Mutating a minibinder against a Ralstonia DUF4304 domain-containing protein

Target, a DUF4304 domain-containing protein from Ralstonia: MLPVEAQFAPGLKALGFKKNASTWTRETSDAFQVVNLQKSAFGEQVYVNVAVYLKALGDETSPPEHRCHIRARLERIAPESVSEEIRSLNASLPMPALLLSALLDRAVAWLERVSSRPGLDSFVESAMAKLCFVHVKVRAHLTTFTPEG

Starting minibinder: HPLTPRQIRLLDDAAQARRTVAALEATDDPEERAEHEAELNMIVSGFEDYGYTPKGKTAKERAESVVEAFPASQ

Structure prediction before any mutation:
Amino acid sequence: MLPVEAQFAPGLKALGFKKNASTWTRETSDAFQVVNLQKSAFGEQVYVNVAVYLKALGDETSPPEHRCHIRARLERIAPESVSEEIRSLNASLPMPALLLSALLDRAVAWLERVSSRPGLDSFVESAMAKLCFVHVKVRAHLTTFTPEG
Amino acid sequence: HPLTPRQIRLLDDAAQARRTVAALEATDDPEERAEHEAELNMIVSGFEDYGYTPKGKTAKERAESVVEAFPASQ
């Protein structure tokens, strides 16, 4: 287990996430919420990915991060003040506790926003959505079930 | 001297973009192609943050235009 991985584990477990390898998954009524750690192929960095699988759009019961309908790199959805620190997390070193707390809070807030219908409606119209992976089925689904406005 | 965190991220992204282009070209399924195109668009937006200007109309063309500065193998 990488030091960064060991740092994320207690907070995610307390929030109801279950770990499989470098991936934590939490199920809600409408979604699976995913946090994944990805090692760099070219350096000592580890990257934090967050993702949501919408149950309305598929039948997976244990979706991997890459099959989720909305996916983001944490550094691109975090405040600019910490995005460089998130982008450069060292796989072999623990991070400061205040950074860890900020990252967990941001990851969970984004996951909860994107997993609720009102939050998702707001998200897909935001500038942030242009920085994320949004599956074509997501926008089609929201348009089909959005009142004419 | 060592690579910067930015350079390492872009090398990882270029490798992923190349794999995604290969996957896009390996399938005729419109849904799989749309998924690969969305992934390429996300990766390309990361290059734009670092000052690269993608060229082309398709997700594939735009991805190929930004990864050319990064070696295909190390």

All structures and binding changes here are computational predictions, not measurements.

1. Problem: The starting design is the first template, the best design so far against which a mutant is judged. Its Glu39 forms a salt bridge with target Arg71 and touches Phe133, while its Tyr50 hydrogen-bonds to and rests against target Arg87. Comment on whether E39Q+Y50W favours or disfavours binding. Solution: It disfavours predicted binding, so the template stays. Binder Gln39 keeps only a hydrogen bond to Arg71, and binder Trp50 touches Arg87 without hydrogen bonding. Either weakened interaction could be responsible.

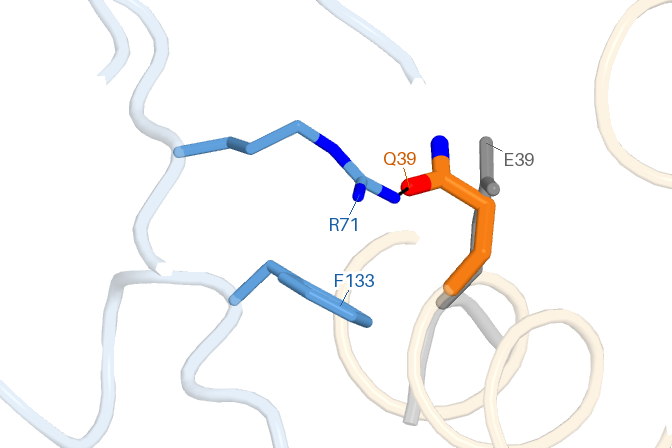
E39Q beside target Arg71 and Phe133, with the old side chain gray, the new one orange and target residues blue. Dashes in these pictures mark polar contacts in a single prediction; only those that persist from model to model count as bonds in the text.

2. Problem: Binder Ile8 lies against target Phe42, Gly43 and Gln45, and binder Ser45 hydrogen-bonds to target Arg76. Would I8L+S45E be preferred over the template? Solution: No, the template is predicted to bind far better. Leu8 loses the Gly43 contact, Glu45 only grazes target Arg76 and Lys130, and binder Glu35 loses its hydrogen bond to target His135. Altered branching and lost hydrogen bonds may both contribute.

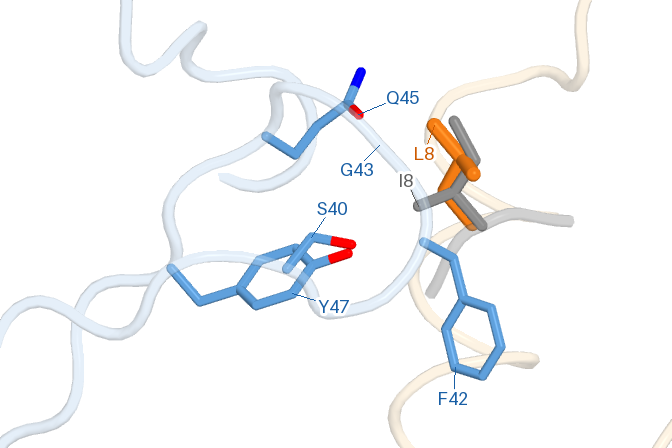
I8L beside target Phe42, Gly43 and Gln45.

3. Problem: Binder Asp12, in helix 1, hydrogen-bonds to target Ser40, Tyr47 and the Ala41 backbone, and touches Phe42. Binder Glu35 hydrogen-bonds to target His135. Categorise D12N+E35V: affinity-enhancing, affinity-reducing or affinity-neutral. Solution: Affinity-reducing, as modelled. Asn12 gains a bond to the target's Phe42 backbone but loses the one to Tyr47. Val35 offers only packing, against target Phe133 and His135. The losses apparently outweigh the gains, which include a hydrogen bond from binder Gln16 to target Arg73.

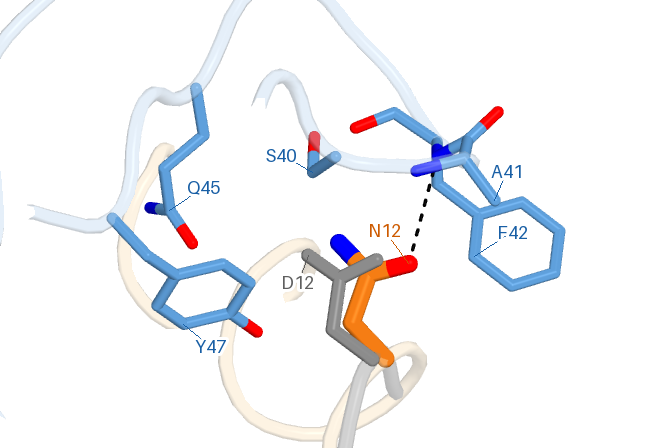
D12N beside target Ser40, Ala41, Phe42 and Tyr47.

4. Problem: Binder Asp12 bonds to both the target's Ser40 loop and Tyr47 on a strand. What does D12V do to the strength of the complex? Solution: It greatly weakens the predicted complex. The mutant cannot be placed reliably on the target, so its contacts are unknown. Valine's side chain cannot hydrogen-bond, which suggests that this polar network helps anchor the binder.

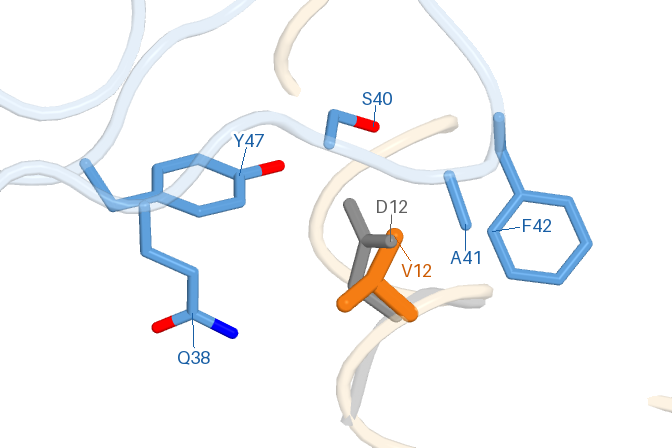
D12V laid onto the template's pose, near target Ser40, Ala41, Phe42 and Tyr47.

5. Problem: D12E keeps the charge of binder Asp12, the partner of target Ser40, Ala41 and Tyr47, and adds a methylene group. Does it favour or disfavour binding? Solution: It strongly disfavours computed binding. Glu12 still bonds to Ser40 and the Ala41 backbone, but no longer to Tyr47. Charge alone seems insufficient: the shorter aspartate probably places its carboxylate where it can satisfy all these partners.

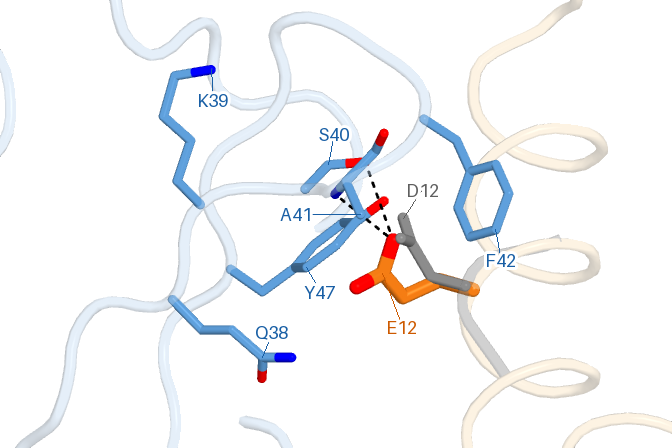
D12E beside target Ser40, Ala41, Phe42 and Tyr47.

6. Problem: Binder Ser45, in helix 2, hydrogen-bonds to Arg76 on a target helix. Would the S45D mutant be preferred for engaging the target? Solution: No, the template is expected to bind better. Asp45 merely brushes target Arg76 and Lys130, and a new contact between binder Glu35 and target Phe133 does not compensate. Opposite charges need suitable geometry to pair, and here a hydrogen bond seems to be surrendered with no salt bridge in return.

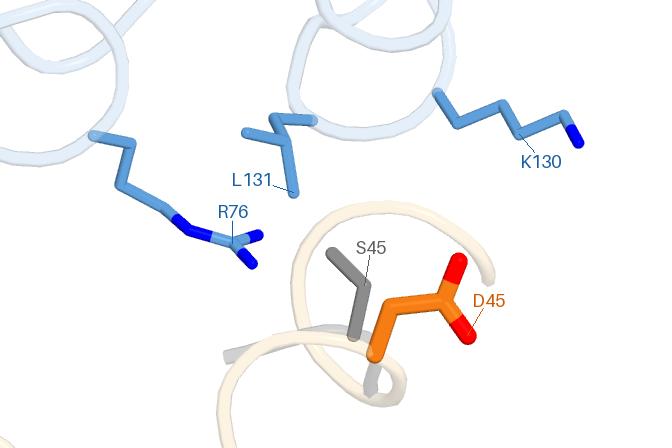
S45D near target Arg76, Lys130 and Leu131.

7. Problem: Binder Asp12 bonds to target Ser40, Ala41 and Tyr47, and binder Glu39 pairs with target Arg71. Categorise the effect of D12E+E39L on affinity. Solution: Strongly affinity-reducing, by prediction. Glu12 again lacks the Tyr47 bond, Leu39 touches target Phe133 but cannot form the salt bridge, and binder Ile8 leaves target Gly43. Since D12E alone is already very costly, the share due to E39L is unclear.

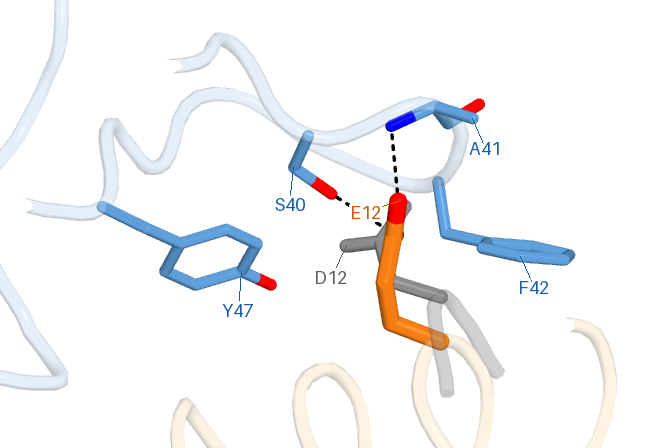
D12E in the double mutant, with target Ser40, Ala41, Phe42 and Tyr47.

8. Problem: Binder Met42, in helix 2, rests on the target loop residues Cys132 and Phe133. What does M42W do to the strength of the complex? Solution: It strengthens the modelled complex, and this mutant becomes the template. Trp42 keeps those contacts, reaches target Arg71, Ala72 and Arg73, and hydrogen-bonds to the target's Leu131 backbone. The broad indole, with its NH donor, probably fills the space between strand and loop better than methionine, although binder Ala38 loses its packing against Phe133.

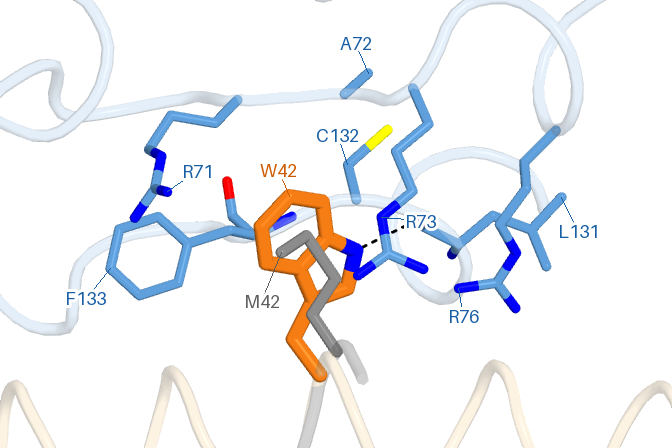
M42W among target Arg71, Ala72, Arg73, Leu131, Cys132 and Phe133.

9. Problem: Binder Pro5 makes a backbone hydrogen bond to target Gln45 and touches Ser88, while binder Gly46 scarcely reaches target Arg76. Comment on whether P5R+G46F favours binding. Solution: It favours predicted binding, and both mutations join the template. Arg5 repeats proline's contacts, while Phe46 lies against target Arg73 and Arg76. New hydrogen bonds link binder Arg9 to the target's Arg87 backbone and binder Tyr50 to target Glu84, though binder Glu35 loses its His135 bond and Trp42 its Arg73 contact. Aromatic packing against arginines is a plausible cause, but neither mutation is tested alone.

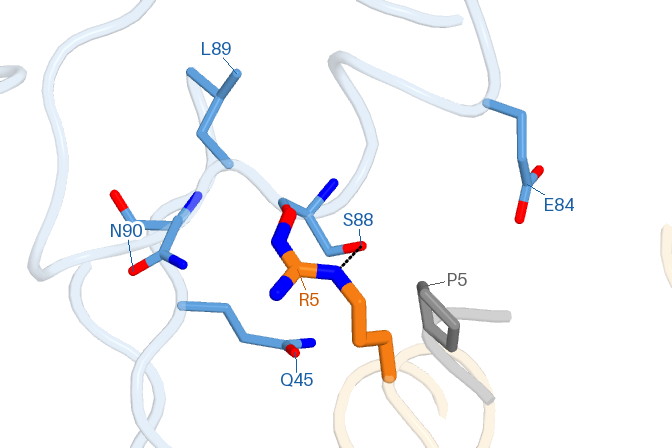
P5R near target Gln45, Glu84 and Ser88.

10. Problem: Binder Ile8 touches target Phe42, Gly43 and Gln45, whereas the binder's terminal Gln74 has no lasting contact. Would I8K+Q74M be preferred over the template? Solution: No, the template has far better computed binding. Met74 reaches target Phe42, but Lys8 finds no stable partner. Binder Arg9 also lets go of target Arg87, and binder Tyr50 of target Glu84. Replacing a hydrophobic contact with a flexible, charged side chain is the likely cost, though the pair cannot prove it.

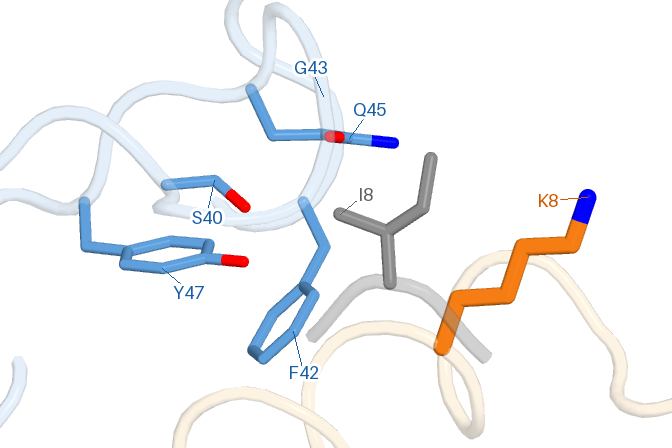
I8K near target Phe42, Gly43 and Gln45.

11. Problem: Binder Ala38, in helix 2, now only skims target Phe133. Categorise A38V as affinity-enhancing, affinity-reducing or affinity-neutral. Solution: Affinity-neutral in the prediction, so the template is unchanged. The larger Val38 packs against Phe133. Binder Gln16 and Glu35 gain hydrogen bonds to target Arg73 and His135 respectively, while binder Tyr50 loses its bond to target Glu84. These changes may roughly cancel or simply matter little.

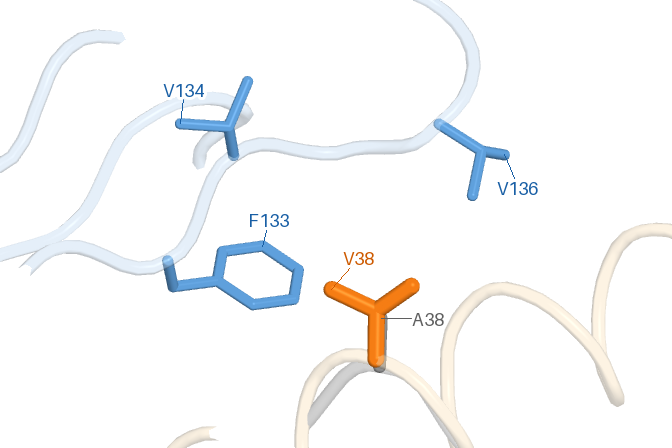
A38V near target Phe133, Val134 and Val136.

12. Problem: Binder Arg9 forms a salt bridge with target Glu75, lies along Tyr47, Arg73 and Arg87, and bonds to the Arg87 backbone. Binder Ser45 bonds to target Arg76. What does R9W+S45D do to the complex? Solution: It is predicted to weaken it greatly. Trp9 touches target Tyr47, Glu84 and Arg87 but cannot replace the salt bridge, and Asp45 has no settled contact. Binder Arg5 trades its bond to target Gln45 for a salt bridge with Glu84. S45D was harmful on the earlier template, and leaving Glu75 unpartnered may add to that.

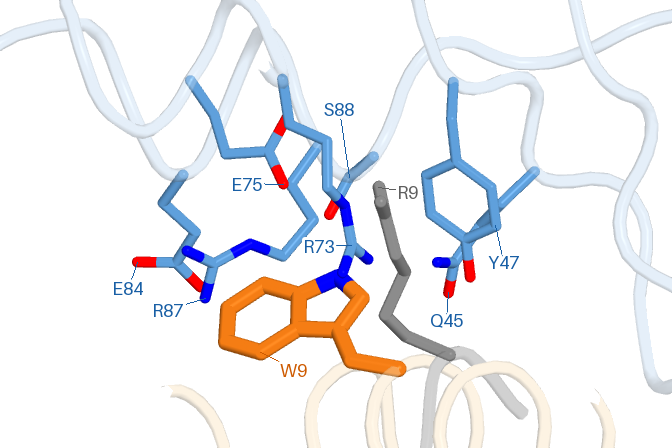
R9W among target Tyr47, Arg73, Glu75, Glu84 and Arg87.

13. Problem: Binder Arg9 pairs with target Glu75 but sits near the like-charged target Arg73, itself salt-bridged to binder Asp13. Does R9Q+D13N favour or disfavour binding? Solution: It does neither, as computed, and is not kept. Gln9 hydrogen-bonds to Glu75 and Asn13 to Arg73, while binder Tyr50 loses its hold on target Glu84 and Arg87. Neutral hydrogen bonds, perhaps helped by relief of the repulsion, appear to stand in for the salt bridges.

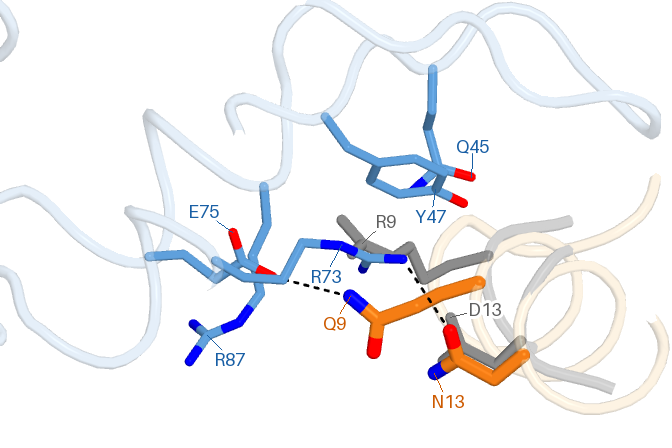
R9Q+D13N near target Tyr47, Arg73, Glu75 and Arg87.

14. Problem: Binder Asp12 still bonds to target Ser40, Ala41 and Tyr47, and binder Gln74 has no regular partner. Would D12E+Q74R be preferred for engaging the target? Solution: No, the template is predicted to bind better. Arg74 also finds no partner. Glu12 adds a bond to the target's Phe42 backbone but once more misses the Tyr47 bond, suggesting that extra backbone bonding is no substitute for aspartate's fit.

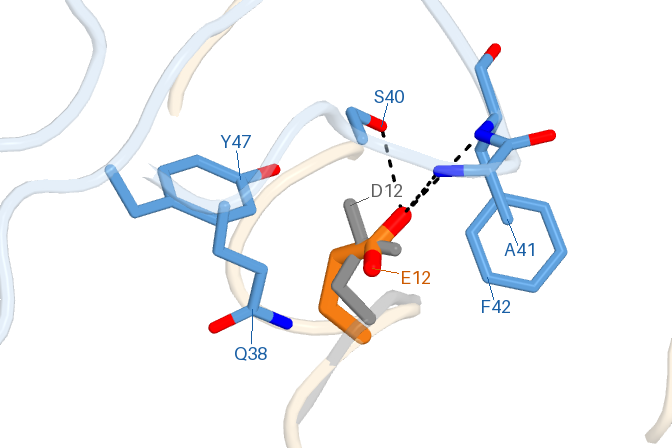
D12E near target Gln38, Ser40, Ala41, Phe42 and Tyr47.

15. Problem: Binder Ala38 hardly meets target Phe133, while binder Glu39 touches that ring and pairs with target Arg71. Categorise the effect of A38Y+E39D on affinity. Solution: Affinity-reducing, as modelled. Tyr38 rests against Phe133, but Asp39 loses the salt bridge and most of its packing. Aspartate is probably too short here, although a cost from the bulky tyrosine cannot be excluded.

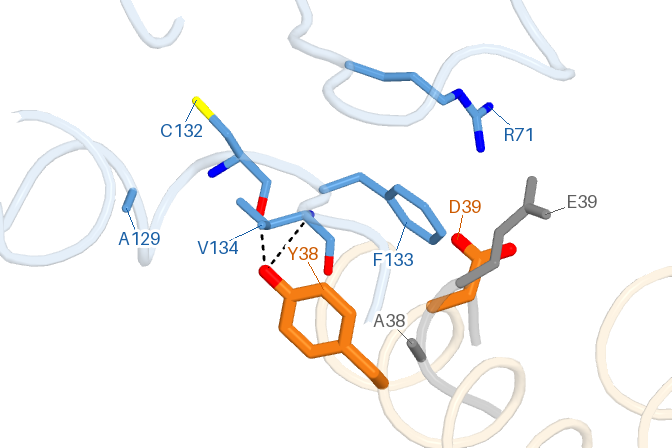
A38Y+E39D near target Arg71, Cys132 and Phe133.

16. Problem: Binder Arg5 bonds through its backbone to target Gln45 and touches Ser88, and binder Glu35 leans on target His135. What does R5I+E35K do to the strength of the complex? Solution: Nothing notable is predicted, and the template stays. Ile5 touches Gln45 and Ser88 without the hydrogen bond, and Lys35 still meets His135. Binder Arg9 and Tyr50 also lose hydrogen bonds to the target. Both mutated positions seem tolerant, unless opposing effects cancel.

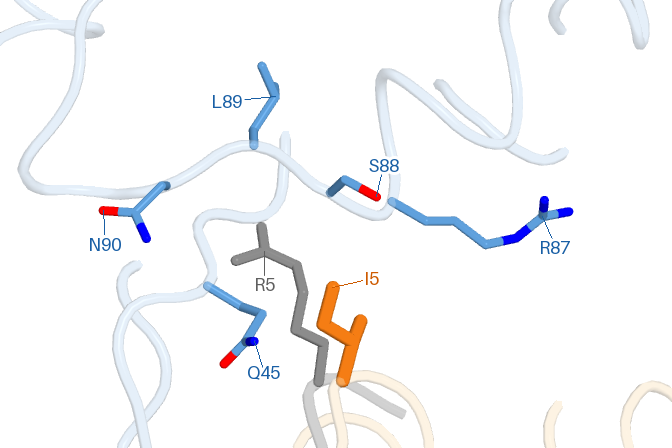
R5I near target Gln45, Arg87 and Ser88.

17. Problem: Binder Ala38 just grazes target Phe133, and binder Pro71, in helix 3, has no persistent target contact. Comment on whether A38V+P71Y favours or disfavours binding. Solution: It favours predicted binding, and both mutations are kept. Val38 packs against Phe133, binder Arg5 against target Gln45, and binder Gln16 bonds to target Arg73. A38V alone is neutral on this template, which points to P71Y or the combination. Yet Tyr71 makes no lasting contact, so the contacts do not explain its role.

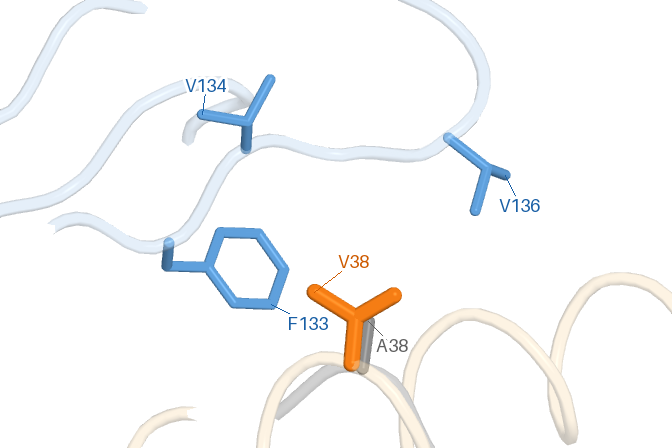
A38V in the double mutant, with target Phe133, Val134 and Val136.

The best design overall is P5R+A38V+M42W+G46F+P71Y, which has a confidently modelled interface and is predicted to bind far better than the start: HPLTRRQIRLLDDAAQARRTVAALEATDDPEERAEHEVELNWIVSFFEDYGYTPKGKTAKERAESVVEAFYASQ

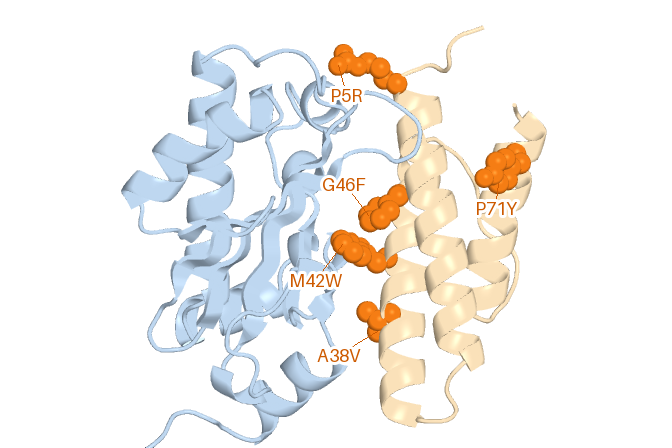
The final complex, with the target pale blue, the binder pale orange and side chains that differ from the start as orange spheres.

The predictions favour a binder that engages this target through two helices. On helix 1 they call for aspartate at position 12, bonded to target Ser40, Ala41 and Tyr47, with nonpolar Ile8, Leu11 and Ala15 around target Phe42. Binder positions 9 and 13 suit polar partners for target Glu75 and Arg73, as either the charged pair or the amide pair.

On helix 2, the clearest gain is Trp42, spanning the target's Arg71 strand and Phe133 loop. The favoured binder also has Glu39 for target Arg71, Tyr50 for target Arg87, and Ser45, Phe46 and Asp49 around target Arg76. Binder Arg5, Val38, Phe46 and Tyr71 earn their places only as parts of double mutants, and positions 5 and 35 appear permissive.

The predictions argue against lengthening binder Asp12 or making it nonpolar, and against an acid at position 45. Less directly, they discourage a charge at position 8, tryptophan at position 9 and any loss of the Glu39 salt bridge.